Substitutions in a minibinder against a putative archaeal nickel-responsive regulator

Target sequence: MTVERVGVSFEPRLLSKFDTLLKKRGYTNRSEAIRDLIRKEIIESEIKEEDGEVIGTLTIIYDHETGDITNKLLHLQHHHHQEITFTTHIHVDEQTCLEIVVIRGQLSRVKKFSENIKAIKGVKHGQLAITKTQS

Starting binder sequence (92 residues): DDDDKRPYKFYILILKRDENGGFEQVEPTSIYKTKKEALERVRELVEKYGMPEEALEEARKFLREVKGFAQFLYLAPNGFLIVVTAVPSELQ

Predicted complex (target, then binder):
């Protein structure tokens, strides 16, 4: 019924490629195309929320000197002790750590863990990769 | 535009599912600076631990296409898990 207007920033080259793609797909404007992308992502998220046991790997890169990040990471890992099956910690340099966490559990819980860790101040990058334990 | 020309580090793990459903690292983490070296390591692991050739082909595709921070995960039916994490040096 009504729309809410928001401003977003994009890298110019990314936006140029997006505009070219929109033309090929017959969209008349960016707003229409962006709404369709958002709907598609929401639908895919709902399908992926159909629970099932997965194996996931969460890799994070963080600055261990930012705030209380080390304690927050320990707290979350302890809170999810039953899902975490393996962790490895790598000092990349004096400021930067890389941590790879292997998680087994229901998809919804694995996703929640990933979201909670990525939200910690000091986490620079995070990537979750998932595979099913059964096809 | 130039980040695809930047050097990477590739972190490679090989784990085995234990009888409790967890994972145990079976060799130390390997670190390589080139896609060629990383792929050769995956090939060695696939052969050594009897994993499907699909694991190598999927890793080859991942390494060919990777741009920026990304990871690849393959769990074989025999319980071996390969993880390849690509990290641009600029993030390290």
């Amino acid at each position: 019924m009504t729309v809410e207007r928001v401003g977003v920033s994009f890298e110019p080259r990314l936006l140029s490629k997006f505009d070219t793609l929109l033309k090929k797909r017959g969209y008349t404007n960016r707003s229409e195309a962006i709404r369709d992308l958002i709907r598609k992502e929401i639908i895919e998220s709902e399908i992926k929320e159909e629970d099932g046991e997965v194996i996931g790997t969460l890799t994070i890169i963080y600055d261990h000197e930012t705030g209380d990040i080390t304690n927050k990471l320990l707290h979350l890992q302890h809170h999810h002790h039953q899902e975490i099956t393996f962790t490895t910690h790598i000092h990349v340099d004096e400021q930067t750590c890389l941590e790879i966490v292997v998680i087994r559990g229901q998809l919804s819980r694995v996703k929640k863990f990933s979201e909670n860790i990525k939200a910690i101040k000091g986490v620079k990058h995070g990537q979750l990769a998932i595979t099913k334990t059964q096809s | 535009d130039d980040d695809d020309k930047r050097p990477y580090k590739f972190y490679i793990l090989i784990l085995k599912r234990d009888e409790n459903g967890g994972f145990e690292q079976v060799e130390p983490t390997s670190i390589y600076k080139t896609k060629k070296e990383a792929l050769e390591r995956v090939r060695e692991l696939v052969e050594k631990y009897g994993m499907p050739e699909e694991a190598l082909e999927e890793a080859r595709k991942f390494l060919r296409e990777v741009k920026g921070f990304a990871q690849f995960l393959y769990l074989a039916p025999n319980g071996f898990l390969i993880v390849v994490t690509a990290v641009p040096s600029e993030l390290q």

The site on the regulator lay mainly across its β-strands. It combined nonpolar target residues, including Ile61, Phe86, Ile90, Leu98, Ile100 and Val102, with polar ones, including Thr57, Thr59, His125 and Gln127. The binder covered it with its own strands and adjoining loops. All structures and binding outcomes here were predicted by computer, not measured. Each design was made from, and compared with, the best so far, termed the reference.

F23M replaced a phenylalanine in binder strand 2 that rested against target Ile55 and Val102. Predicted binding was essentially unchanged, and Phe23 was retained. The methionine touched target Thr85 instead, perhaps trading one modest contact for another.

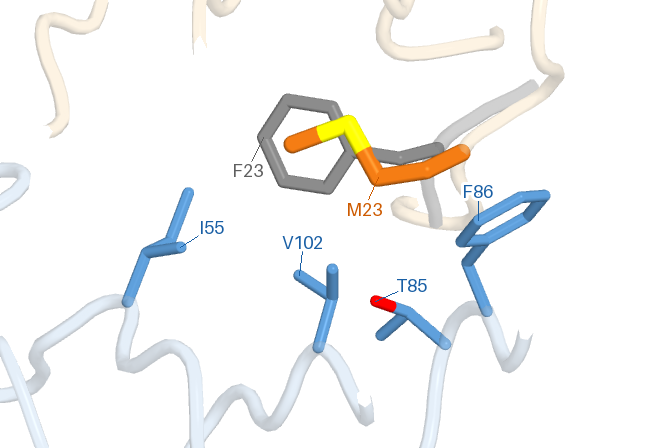
F23M with target Ile55, Thr85 and Val102, showing the old side chain in gray, the new in orange and target residues in blue. Dashes in these pictures mark polar contacts in a single prediction; the text counts only contacts that most of the models share.

Q71N shortened a strand 4 glutamine that hydrogen-bonded to target Thr57 and Thr59 and to the backbone of Thr57 and Gln127. The modelled interface improved, and this design became the reference. Asn71 kept bonds to the Thr57 side chain and Gln127 backbone, while binder Leu81 reached target Val102. The shorter amide may have let the strands sit closer.

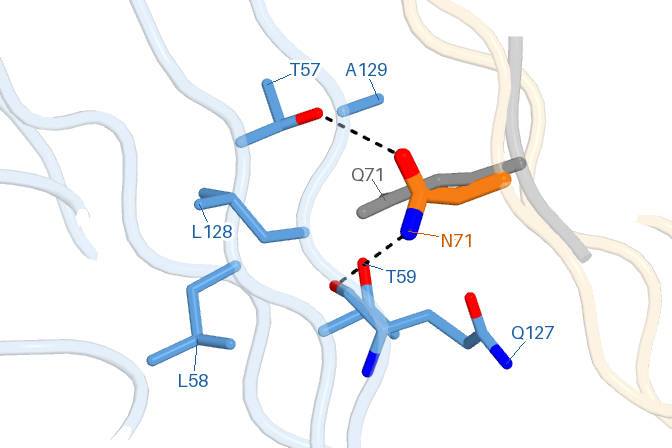
Q71N with target Thr57, Thr59 and Gln127.

F69A removed a ring from a binder loop, where it had touched target Thr59 to Ile61 and His125 to Gln127. The prediction held steady, and the reference stood. Ala69 contacted only target His125, while binder Asn71 gained a hydrogen bond to target Thr59. Despite its broad footprint, the ring appeared dispensable.

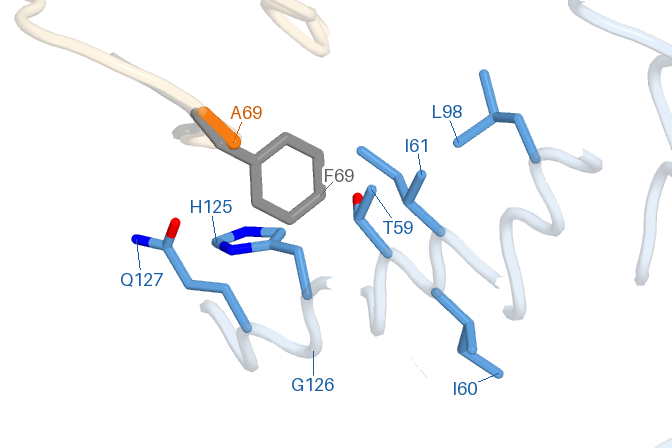
F69A with target Thr59, Ile61, His125 and Gln127.

L15Q altered a strand 1 leucine lying on target Phe86. It was predicted to weaken binding and was discarded. Gln15 still touched Phe86, but an amide probably suited the ring less well. Binder Arg17 also came near target Arg104, a potentially repulsive pairing.

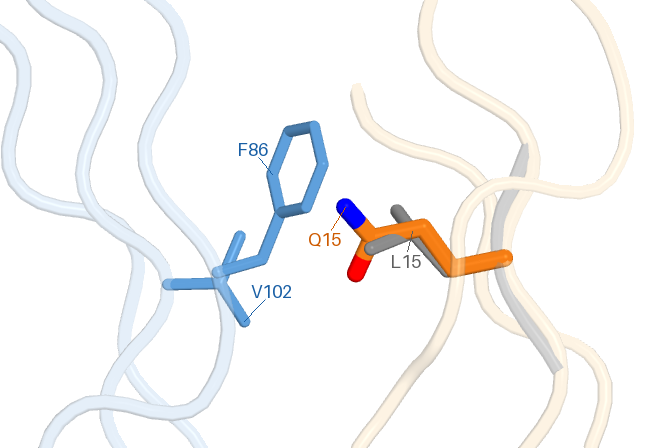
L15Q with target Phe86 and Val102, the old binder superimposed on the new pose.

G22Y added a side chain to strand 2 where glycine had only grazed target Thr85. The result was a predicted gain and a new reference. Tyr22 lay against target His81 and Thr85 and hydrogen-bonded to the His81 backbone, while binder Phe23 formed a backbone-to-backbone bond with target Thr85. Together these likely secured this edge of the interface.

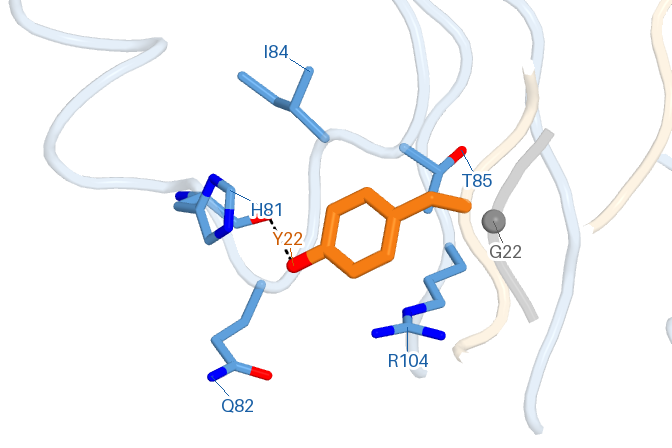
G22Y with target His81, Gln82 and Thr85.

L73Y enlarged a strand 4 leucine nestled among target Ile55, Ala129, Ile130 and Thr131. The modelled interface deteriorated sharply, and Leu73 stayed. No reliable binding arrangement was obtained, possibly because the ring was too large for the space between the strands.

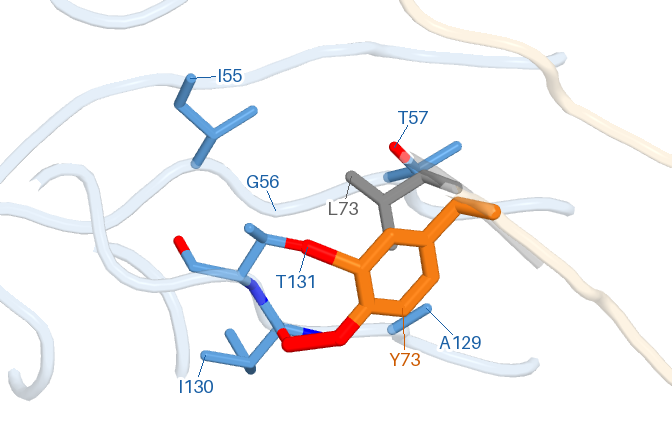
L73Y with target Ile55, Ala129 and Thr131.

Y11E replaced the strand 1 tyrosine covering target Ile90 and Leu98. A large predicted loss followed, and the design was dropped. The binder could no longer be placed with confidence; burying a carboxylate against aliphatic side chains was presumably costly.

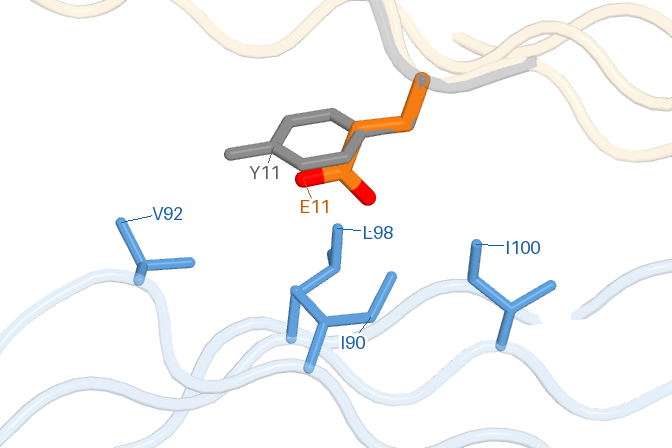
Y11E with target Ile90 and Leu98, the variant superimposed on the earlier pose.

L91K changed a loop leucine in contact with target Ile61 and His125. This design was expected to be a weaker binder and was not kept. Lys91 made no persistent contact, and neighboring binder Gln92 left target Val92. The charged side chain probably favored solvent, loosening the binder's tail.

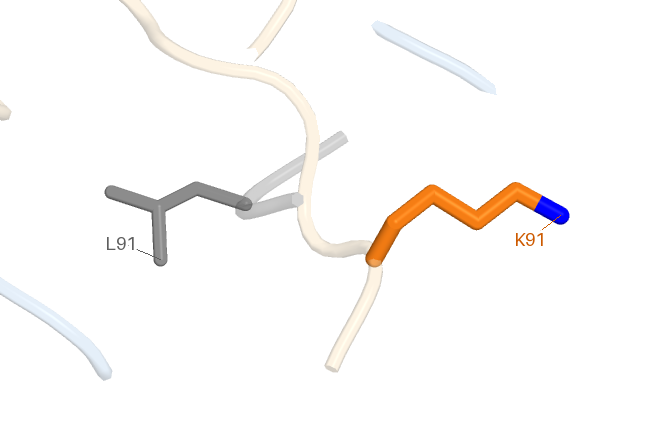
L91K, the old binder superimposed on the new pose, with no target residue near enough to draw.

L73D put an acid in place of the leucine facing target Ile55 and Ala129 to Thr131. There was no appreciable predicted change, so the reference remained. Asp73 touched target Ala129 and Thr131 and hydrogen-bonded to Thr57. Its small size and this polar partner may have offset the cost of its charge.

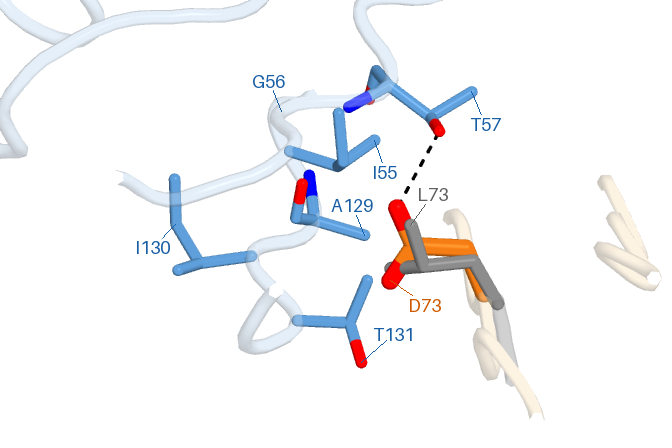
L73D with target Thr57, Ala129 and Thr131.

F69N exchanged the ring spanning target Thr59, Ile61 and His125 to Gln127 for an amide. It was predicted to weaken binding greatly and was rejected. The model yielded no dependable complex. Since alanine had been tolerated, the likelier cause was a polar group on a partly nonpolar patch, rather than loss of the ring.

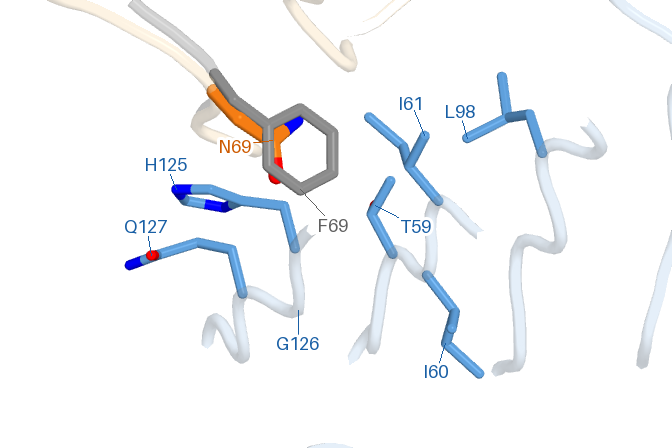
F69N with target Thr59, Ile61, His125 and Gln127.

L15D introduced a charge where leucine met target Phe86. The predicted loss was large, and Leu15 was retained. Asp15 left Phe86 and only brushed target Val102, while the hydrogen bonds gained with G22Y disappeared. Together with L15Q, this suggested a need for a nonpolar side chain, with charge tolerated least.

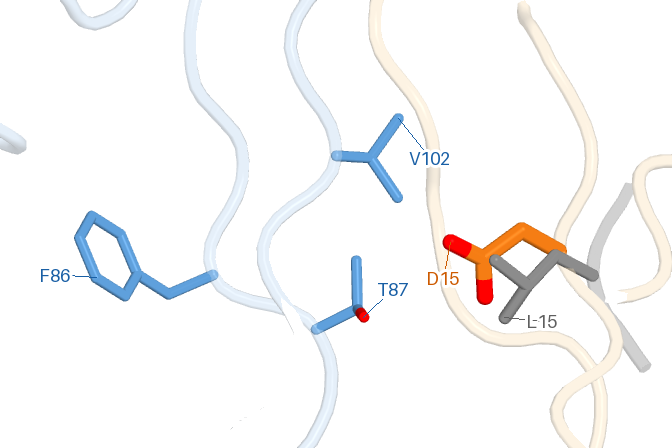
L15D with target Phe86 and Val102.

F23Y added a hydroxyl to the binder ring that now lay on target Phe86 and Val102. The modelled interface deteriorated, leaving the reference in place. Tyr23 kept the backbone bond to target Thr85 but lost both nonpolar contacts. Unlike the flexible methionine tested earlier, a rigid ring with a polar tip may have fitted poorly.

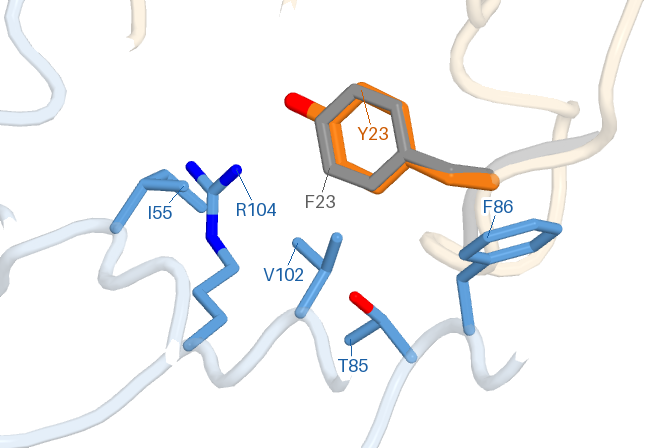
F23Y with target Thr85, Phe86 and Val102, the old binder superimposed on the new pose.

N71Y replaced the asparagine that touched target Thr59 and bonded to the Gln127 backbone. The design was expected to be a much weaker binder and was set aside. Its position on the target was uncertain. A bulky ring probably could neither fit here nor reproduce the amide's hydrogen bonding.

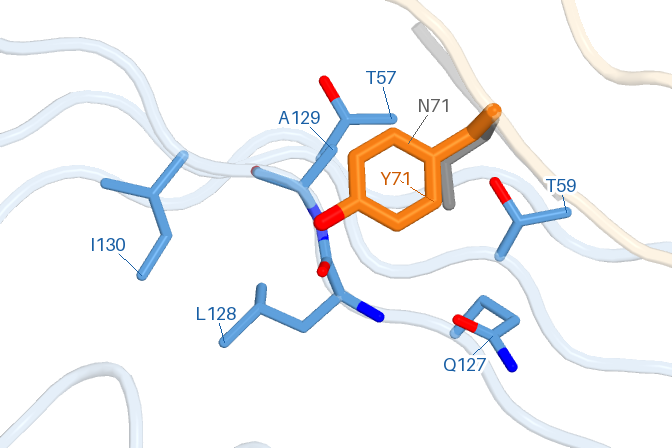
N71Y with target Thr57, Thr59 and Gln127, the variant superimposed on the earlier pose.

L73P placed proline where leucine contacted target Ile55 and Ala129 to Thr131. It was predicted to strengthen binding and was carried forward. Pro73 sat against target Thr57, Ala129 and Thr131. Binder Asn71 gained hydrogen bonds with target Thr57 and Gln127, and binder Phe69 reached target Leu98. Although proline often disrupts strands, its compact ring may have allowed a closer approach.

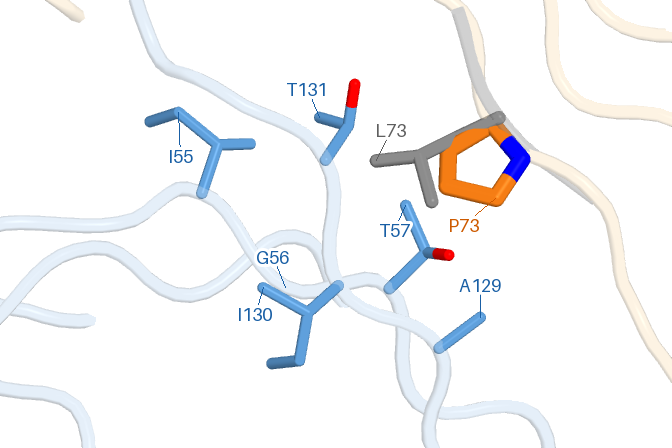
L73P with target Thr57, Ala129 and Thr131.

L81I moved the branch point of a strand 5 side chain touching target Val102. The modelled interface deteriorated markedly, and Leu81 was kept. Ile81 met target Thr131 instead, and binder Asn71 lost hydrogen bonds with target Thr57 and Gln127. Branching next to the backbone may have shifted the strands enough to disturb that network.

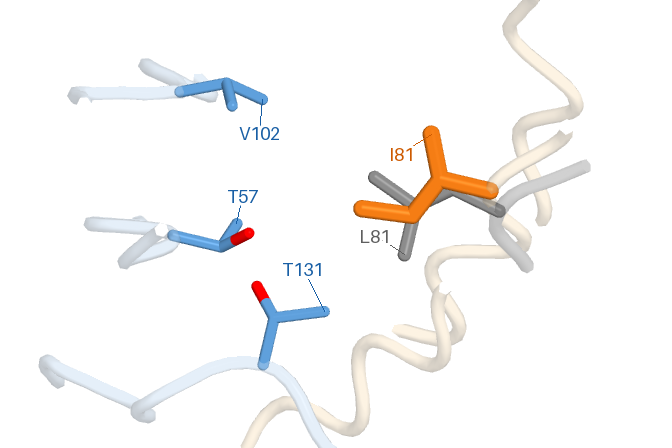
L81I with target Thr57, Val102 and Thr131.

N71Q restored glutamine where asparagine bonded to target Thr57 and Gln127. This gave a predicted loss, so Asn71 remained. Gln71 was still well hydrogen-bonded, but binder Phe69 parted from target Ile60 and Leu98, again suggesting that the longer side chain held the surfaces apart.

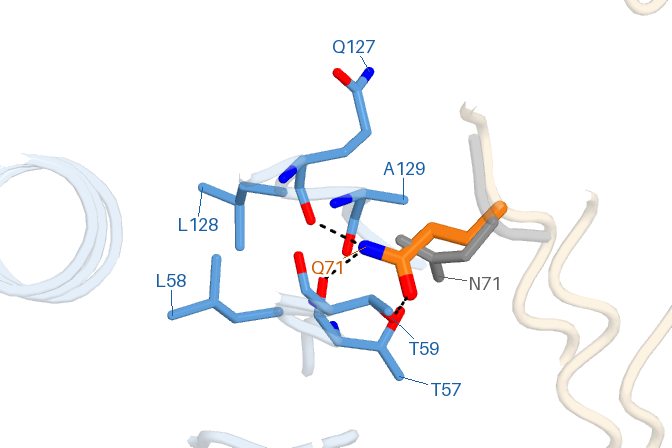
N71Q with target Thr57, Thr59 and Gln127.

G21Y replaced a strand 2 glycine in marginal contact with target Thr85 and Arg104. Binding was predicted to weaken, and the glycine stayed. Tyr21 leaned on target Arg104, but binder Asn20 lost its backbone bond to that arginine and binder Phe23 left target Phe86. Glycine may have permitted a backbone shape that supported both.

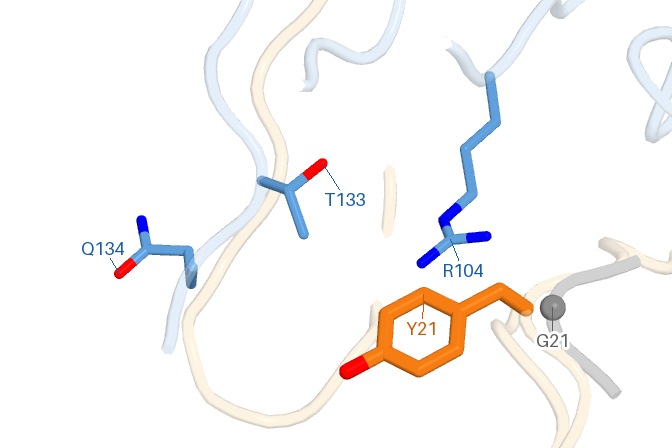
G21Y with target Arg104, Thr133 and Gln134.

T85I and E90D were made together. Binder Thr85, in strand 5, touched target Thr59 and Leu98, whereas binder Glu90, in a loop, had no lasting contact. The modelled interface improved, and both were adopted. Ile85 kept those contacts and added target Ile100, Asp90 stayed unengaged, and the binder's Gln92 backbone bonded to target His125. Better nonpolar packing was a plausible cause, but neither substitution was tested alone.

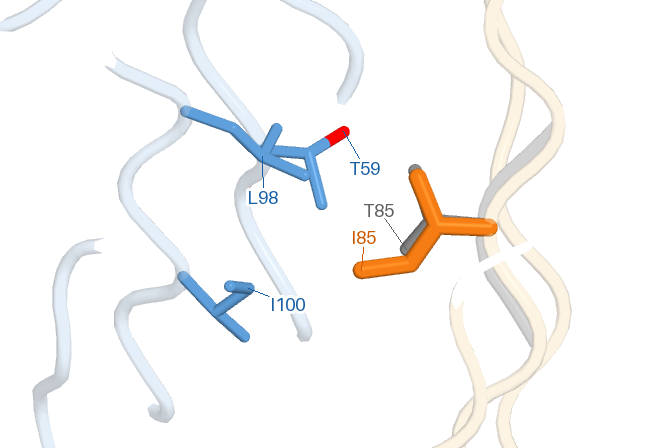
T85I with target Thr59, Leu98 and Ile100.

The best design overall carried G22Y, Q71N, L73P, T85I and E90D. Its interface was modelled with confidence, and it was expected to be a much stronger binder than the starting design.

Final binder sequence: DDDDKRPYKFYILILKRDENGYFEQVEPTSIYKTKKEALERVRELVEKYGMPEEALEEARKFLREVKGFANFPYLAPNGFLIVVIAVPSDLQ

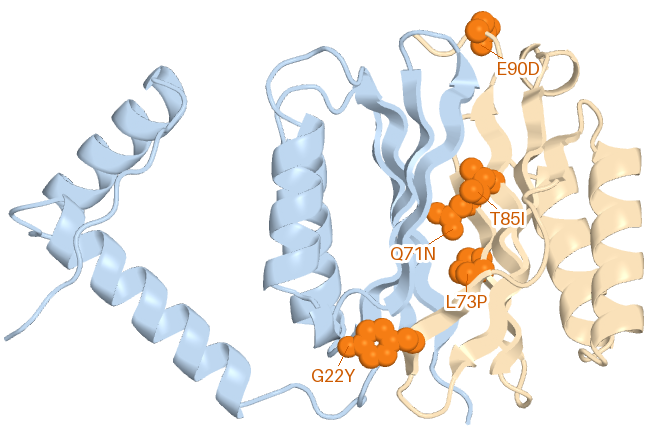
The final complex, with the target pale blue, the binder pale orange and side chains differing from the start as orange spheres.

Against this target, the predictions favored compact residues on binder strand 4: asparagine at 71, bonding to target Thr57, Thr59 and Gln127, and proline at 73. They favored hydrophobic cover for target Phe86, Ile90, Leu98, Ile100 and Val102, supplied by binder Tyr11, Leu15, Phe23 and Leu81, along with Leu13 and Ile85, which were not varied individually. At the margins, they favored binder Tyr22 against target His81, leucine at 91 and glycine at 21, while position 69 accepted either phenylalanine or alanine. They disfavored polar or charged replacements at binder positions 11, 15, 69 and 91, tyrosine at 21, 23, 71 and 73, the longer amide at 71, and β-branched isoleucine at 81.